# Fitting a minibinder to an acid-lined hydrophobic patch on TusB

A helix that displays hydrophobic side chains among carboxylates poses an awkward chemical problem: a binder has to cover the greasy surface without stripping water from charges that it cannot pair. That is the situation at this site on TusB, a subunit of a bacterial sulfurtransferase complex. Next to the helix, a loop and a strand also offer backbone groups for hydrogen bonding.

Target sequence: MLYLLGDKIIGSVGVSYAQMDAEAIVVLIKDGVFLDIEAFQDKKIYAMDEDVKRRGMEGRLKDKAEIIGYDKLVDLILENKVVNFV

Starting minibinder, 93 residues: NHPSFLSPYFKRKLNSMIAKLKKEFGVDDEGIDYGKAKSLKNSVLKEMEKILKDKKVLESDKKMLRELMDRLKRTKFKSAKQVFDYLMKFINQ

The two are predicted to dock like this:
Amino acid sequence: MLYLLGDKIIGSVGVSYAQMDAEAIVVLIKDGVFLDIEAFQDKKIYAMDEDVKRRGMEGRLKDKAEIIGYDKLVDLILENKVVNFV
Amino acid sequence: NHPSFLSPYFKRKLNSMIAKLKKEFGVDDEGIDYGKAKSLKNSVLKEMEKILKDKKVLESDKKMLRELMDRLKRTKFKSAKQVFDYLMKFINQ
Repeated sequence: MLYLLGDKIIGSVGVSYAQMDAEAIVVLIKDGVFLDIEAFQDKKIYAMDEDVKRRGMEGRLKDKAEIIGYDKLVDLILENKVVNFV
Repeated sequence: NHPSFLSPYFKRKLNSMIAKLKKEFGVDDEGIDYGKAKSLKNSVLKEMEKILKDKKVLESDKKMLRELMDRLKRTKFKSAKQVFDYLMKFINQ
């Protein structure tokens, strides 16, 4: 299941749900790039390039998440069932 | 249970477009008809260009839509139903 995490409050609930899903794929968008992702390092984690750059998070996410554009995001959305925490 | 990743206004615009085109092209057309599927796809792309010009649609939603349009252009559909199913997969996420 694909988890879109879009802020620190609602997105924190999404972290808890993603941790319980062995097949979770996580995408950090907007303020979700600030989330503490240490708890699910065994999951595939993506982050939107536009949101990462706008918030100066490149250095903190470089080795923890794959940075993606809208082209990859649309592919993920079409390939998976999506749950929004935005 | 959870909020949609698409803005409510954008989702309404897409659903309105789908409803309009379902009336025009038929919802139950499951038969193989590459010509009809191509005509429907072209009509979908034309309506999506109008949505890109809508000032109320968020720029992030427009970026998503442009990527979806690019994929539609590259995809050969065998039926009108297949086109609608593809769109609903995007919208219902």

Every structure and binding outcome described here is a computational prediction, and none has been measured. Each mutant carries one edit and is compared with the parent sequence, meaning the best design up to that point.

## The helical contact around target Y70, V74 and L78

The first edit is E67D, in binder helix 3, where the glutamate lies against target Y70, D71 and V74. Relative to the parent sequence, E67D is predicted to strongly disfavor complex formation. The mutant has no reliable docked position, so its contacts cannot be read. Aspartate keeps the charge but holds it closer to the backbone, where a polar group may be hard to accommodate between the helices.

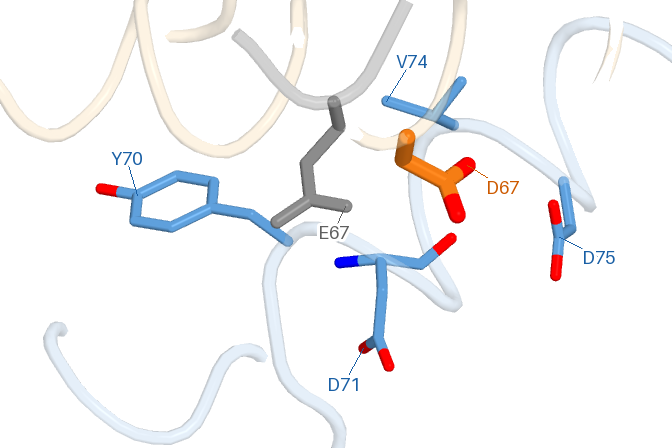
Binder edit E67D, with the old side chain in gray, the new one in orange, and target Y70, D71, V74 and D75 in blue. In every panel, a dashed line is a polar contact in that particular model; the text follows the consensus of the predictions, so the two can differ.

A turn earlier in that helix, M64V replaces a methionine that touches target Y70, L73 and V74. With this edit, the modelled binder holds the target about as firmly, and the parent sequence stays. Valine reaches only target Y70. Elsewhere, binder F90 picks up target I77 and binder H2 leaves target F85. The full reach of methionine seems dispensable, perhaps because the surrounding packing adjusts.

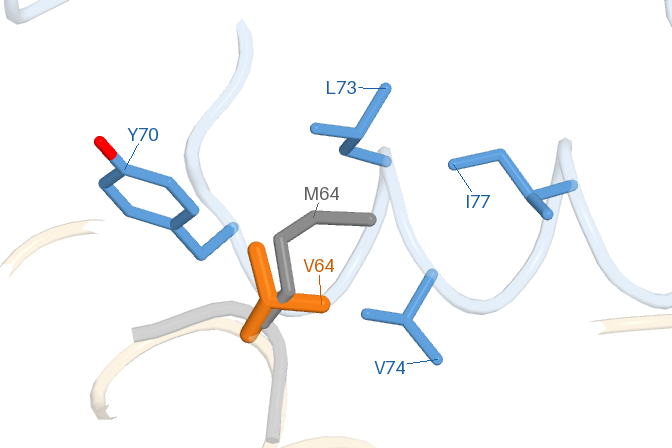
Binder edit M64V beside target Y70, L73, V74 and I77.

F90L, in binder helix 4, exchanges a ring resting on target L78 for a smaller aliphatic group. Under this edit, the interface is expected to become weaker. The mutant cannot be placed on the target with any certainty. Since leucine is also hydrophobic, the size or shape of the ring probably matters.

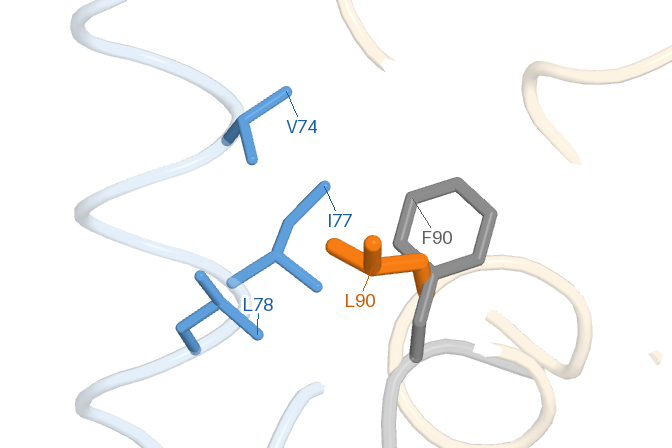
Binder edit F90L with target V74, I77 and L78.

## The binder's ends and the target's loop and strand

F5Q puts an amide in the binder's N-terminal loop, where the phenylalanine contacts target L4, I77 and N84. Compared with the parent sequence, the edit appears in the prediction to disfavor the complex heavily. No dependable binding arrangement emerges. The likely cost is the loss of a hydrophobic anchor, which polar glutamine would replace poorly.

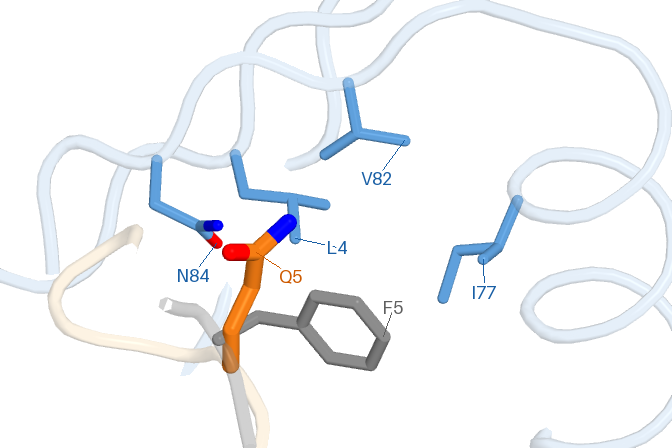
The F5Q mutant laid onto the parent's pose, with target L4, I77, V82 and N84.

K89V changes a helix 4 lysine that both leans on target L78 and hydrogen bonds to its backbone. With valine here, the binder is predicted to hold the target far less firmly, and its position becomes uncertain. Lysine offers a long hydrocarbon stem with a donor at its tip. Valine has neither the reach nor the donor and is less comfortable in a helix, any of which could contribute.

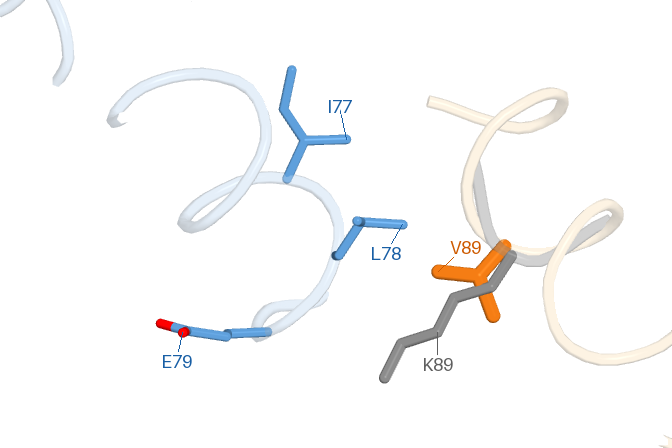
The K89V mutant superposed on the parent's pose, near target I77, L78 and E79.

Q93M alters the binder's C-terminal residue, which touches target I77 and V82 and hydrogen bonds to the backbone of target I77, N80 and V82. Under this edit, the computed interface becomes stronger, and Q93M enters the parent sequence. Methionine stays against target I77 and makes a backbone hydrogen bond to target N84. Binder K89 moves its hydrogen bond from the backbone of target L78 to that of N80, while binder H2 and F5 lose target F85 and L4, respectively. Nonpolar packing may be worth more here than the glutamine's hydrogen bonds, which compete with water at a chain end.

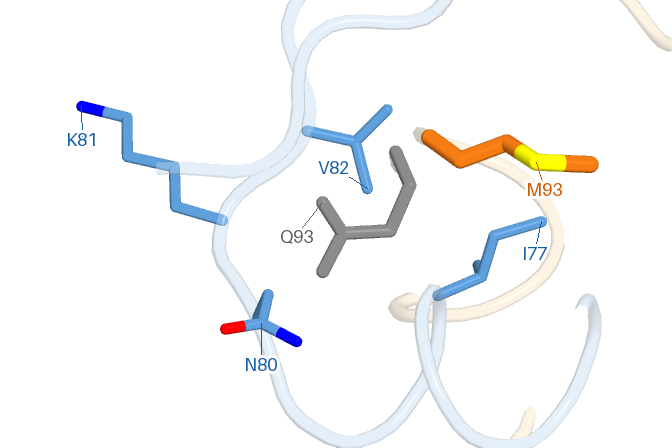
Binder edit Q93M among target I77, N80, K81 and V82.

## Along the target helix, from Y70 to E79

R71V replaces a helix 3 arginine that forms a salt bridge with target D75, hydrogen bonds to the backbone of target D71 and touches target L78. Relative to the parent sequence, it is predicted to make complex formation much less favorable. The model finds no convincing placement for the mutant. Valine can reproduce neither polar interaction, so it probably leaves this acidic stretch without a key partner.

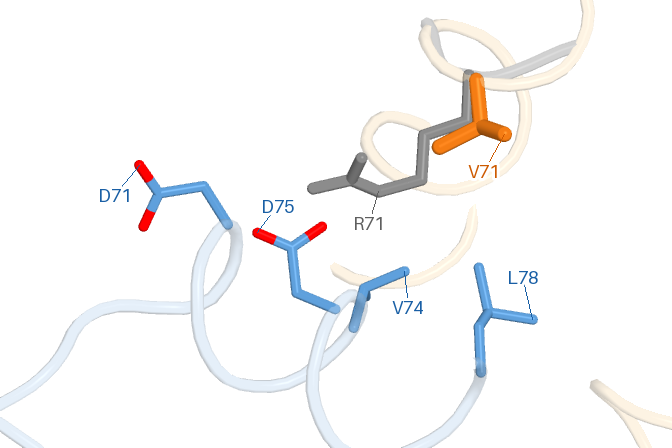
The R71V mutant overlaid on the parent's pose, with target D71, V74, D75 and L78.

F90V shrinks the helix 4 phenylalanine, which now only grazes target L78. With this edit, the binder is expected to grip the target far less firmly, and no well-defined complex results. So slight a contact does not explain so large a loss. Given that leucine also fares poorly, the ring may help hold the binder's own helices in place.

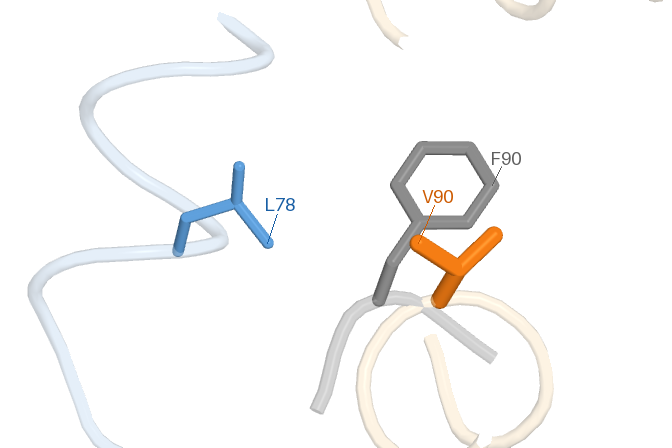
Binder edit F90V next to target L78.

E67M puts a long, uncharged side chain in place of the glutamate facing target Y70, D71 and V74. Under this edit, the predicted interface becomes much weaker. The docking is too uncertain to assign contacts. Removing a negative charge near target D71 is apparently insufficient, and methionine may bring more bulk than fits between the helices.

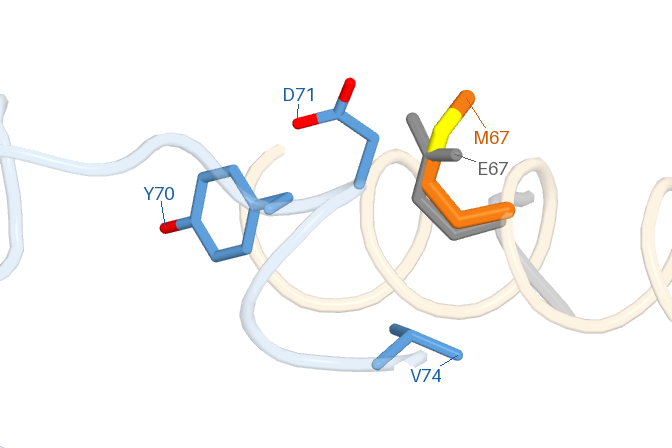
Binder edit E67M facing target Y70, D71 and V74.

E67N swaps the same glutamate, with the same target neighbors, for a short neutral amide. Set against the parent sequence, it strongly disfavors the modelled complex. Asparagine still touches target Y70, D71 and V74, while binder R71 gains a salt bridge to target E79 and loses its hydrogen bond to the backbone of target D71. These contacts do not account for the drop. Partial burial of an amide, or asparagine's low helix propensity, might.

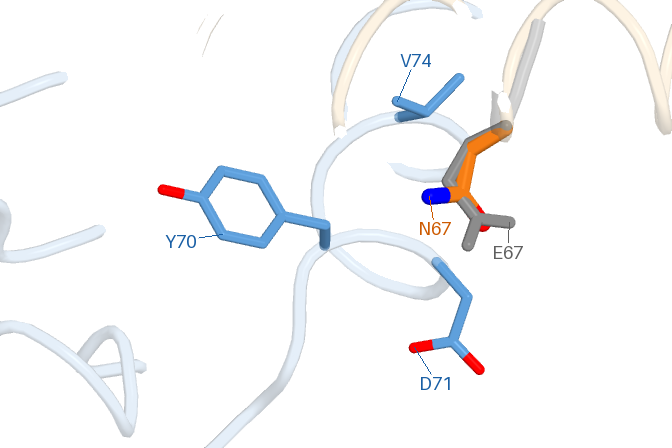
Binder edit E67N with target Y70, D71 and V74.

E67A cuts that glutamate, still lying on target Y70, D71 and V74, back to a methyl group. With alanine, the binder is predicted to hold the target more firmly, and the edit is carried forward. Alanine keeps those neighbors, binder L68 now reaches target V74, and binder D70 comes close to the like-charged target D71. Binder R71 changes partners just as it does with asparagine, so that shift alone cannot explain the gain. More plausibly, a small, helix-favoring residue lets the surfaces settle together, a combination that aspartate, methionine and asparagine all lack.

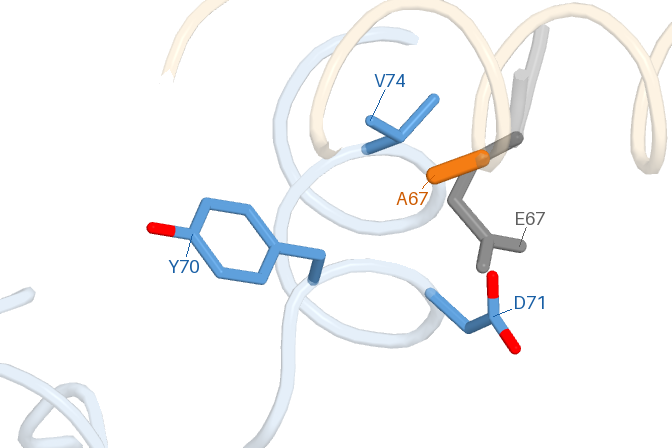
Binder edit E67A opposite target Y70, D71 and V74.

## Binder helix 4 against target L78

Y86M replaces a helix 4 tyrosine that rests against target L78. Under this edit, the interface is computed to become stronger, so the parent sequence takes on M86. Methionine touches the same leucine, and the unchanged contacts offer no explanation. A flexible aliphatic chain may simply fit around it better than a rigid ring does.

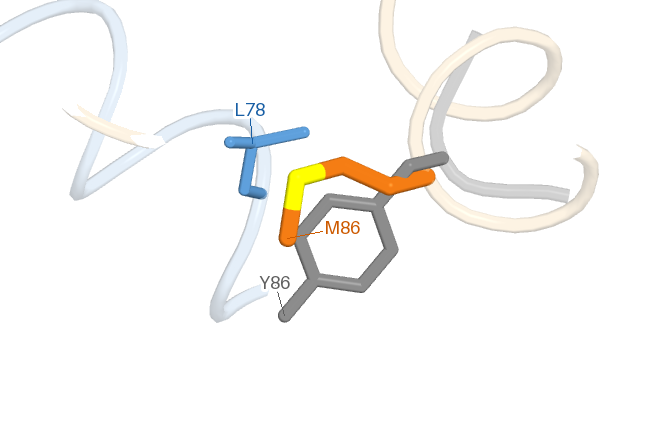
Binder edit Y86M against target L78.

M86V trades the methionine on target L78 for a short, branched side chain. Relative to the parent sequence, it seems to leave predicted complex formation essentially unaffected, and methionine is retained. Valine also reaches target L78, suggesting that a modest aliphatic surface is enough here.

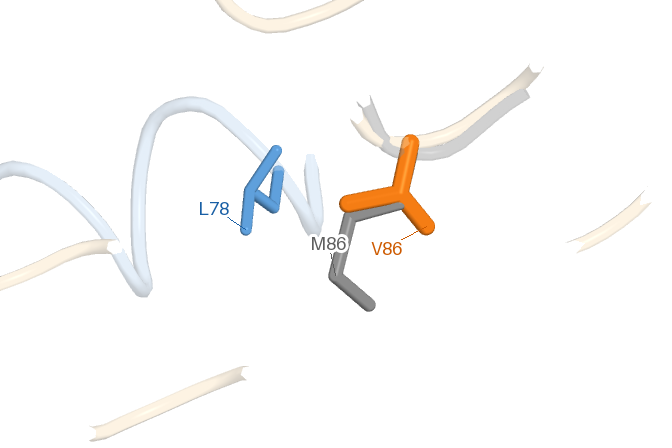
Binder edit M86V beside target L78.

M86F replaces that same methionine, in contact with target L78, with a ring lacking tyrosine's hydroxyl. With this edit, the modelled binder holds the target less firmly. Phenylalanine keeps the contact, and binder M93 even gains one with target V82, so lost contacts are not the cause. Both aromatic residues rank below methionine, which points to ring bulk or shape more than to the hydroxyl.

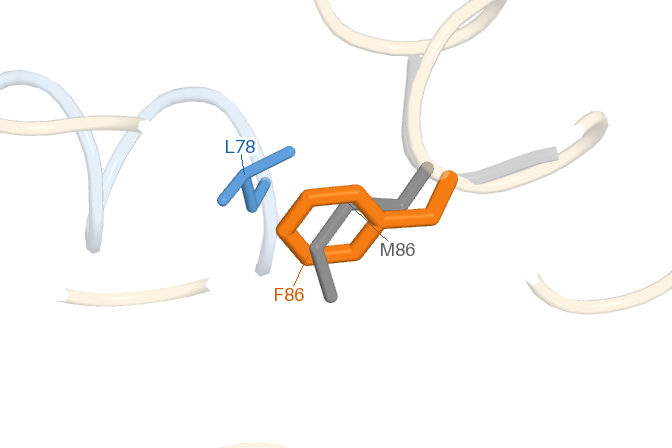
Binder edit M86F alongside target L78.

## Binder helix 3 near target D71 and V74, and helix 1

D70N converts a helix 3 aspartate, whose carboxylate sits near that of target D71, into an amide. Under this edit, the interface is expected to become stronger, and D70N joins the parent sequence. Binder N70 hydrogen bonds to target D71, and binder F90 gains contact with target V74. The natural reading is that a repulsion has become an attraction with almost no change in size.

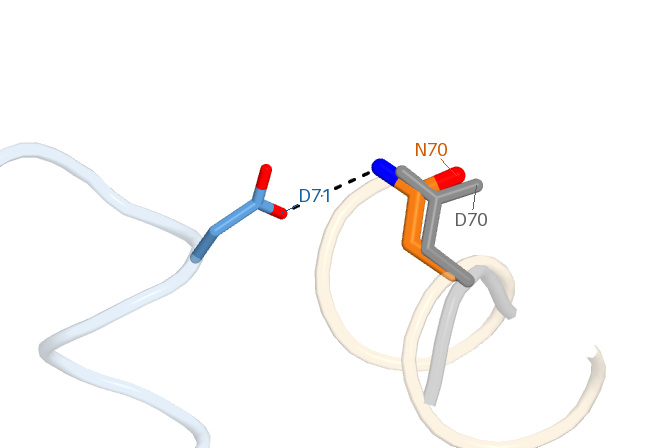
Binder edit D70N next to target D71.

L68I moves the branch point of a helix 3 leucine that lies on target V74. Compared with the parent sequence, it is predicted to make little difference to complex formation, and leucine stays. Isoleucine only brushes target V74. Binder R71 now touches that valine but loses its salt bridge to target E79, binder K89 and F90 both reach target I77, and binder M64 loses target L73. These gains and losses may roughly cancel.

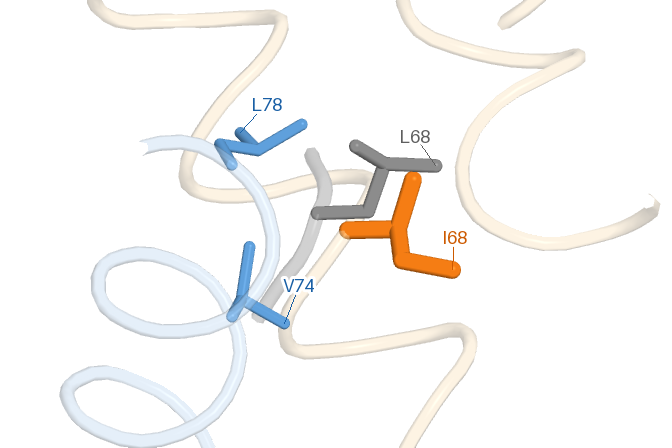
Binder edit L68I with target V74 and L78.

L14F enlarges a leucine in binder helix 1 that has no persistent contact with the target. With phenylalanine, the binder is computed to hold the target about as firmly, and the edit is not kept. The ring makes no lasting contact either, which probably explains the indifference.

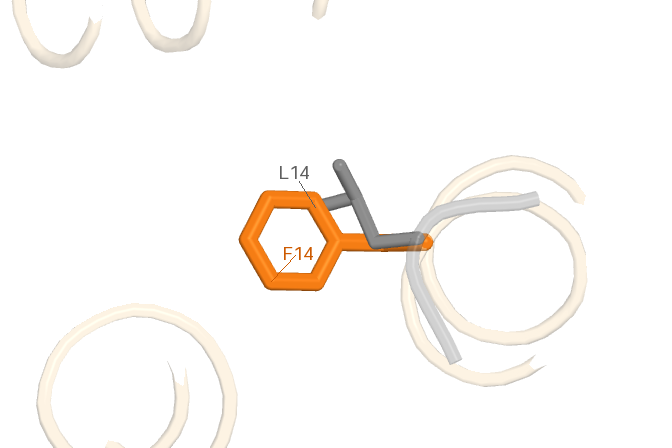
Binder edit L14F, with no target residue near enough to be drawn.

## What this surface of TusB asks of a binder

The best design overall combines E67A, D70N, Y86M and Q93M. It ranks far above the starting design, and its interface is predicted with confidence.

Final sequence: NHPSFLSPYFKRKLNSMIAKLKKEFGVDDEGIDYGKAKSLKNSVLKEMEKILKDKKVLESDKKMLRALMNRLKRTKFKSAKQVFDMLMKFINM

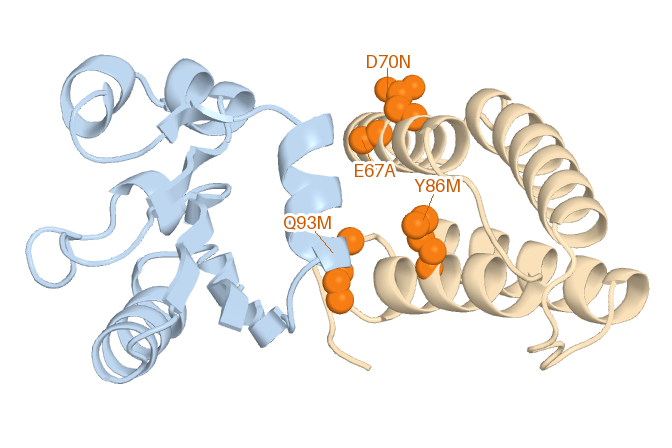
The whole final complex, with the target in pale blue, the binder in pale orange and the side chains that differ from the start as orange spheres.

The predictions favor a closely fitted hydrophobic cover over target Y70, L73, V74, I77 and L78. On binder helix 3, that means alanine at 67, flanked by aliphatic residues at 64 and 68, where there is some latitude in shape. On helix 4, it means methionine or valine at 86 and phenylalanine at 90. The binder's ends extend the cover, with F5 now on target I29 and L73, and M93 on target I77.

Around this patch, the predictions favor positive charges and hydrogen bond donors. Binder R71 pairs with target D75 and E79, binder N70 bonds to target D71, and binder K89 reaches the backbone of target N80. Binder K63 and R74 also form modelled salt bridges, to target E50 and D75 respectively, although no mutant tests them.

The same predictions argue against an acid at binder position 70, an aromatic ring at 86, and the larger or polar alternatives to alanine tried at 67. They also disfavor shrinking binder F90, making F5 polar, or replacing the long basic side chains of R71 and K89 with valine.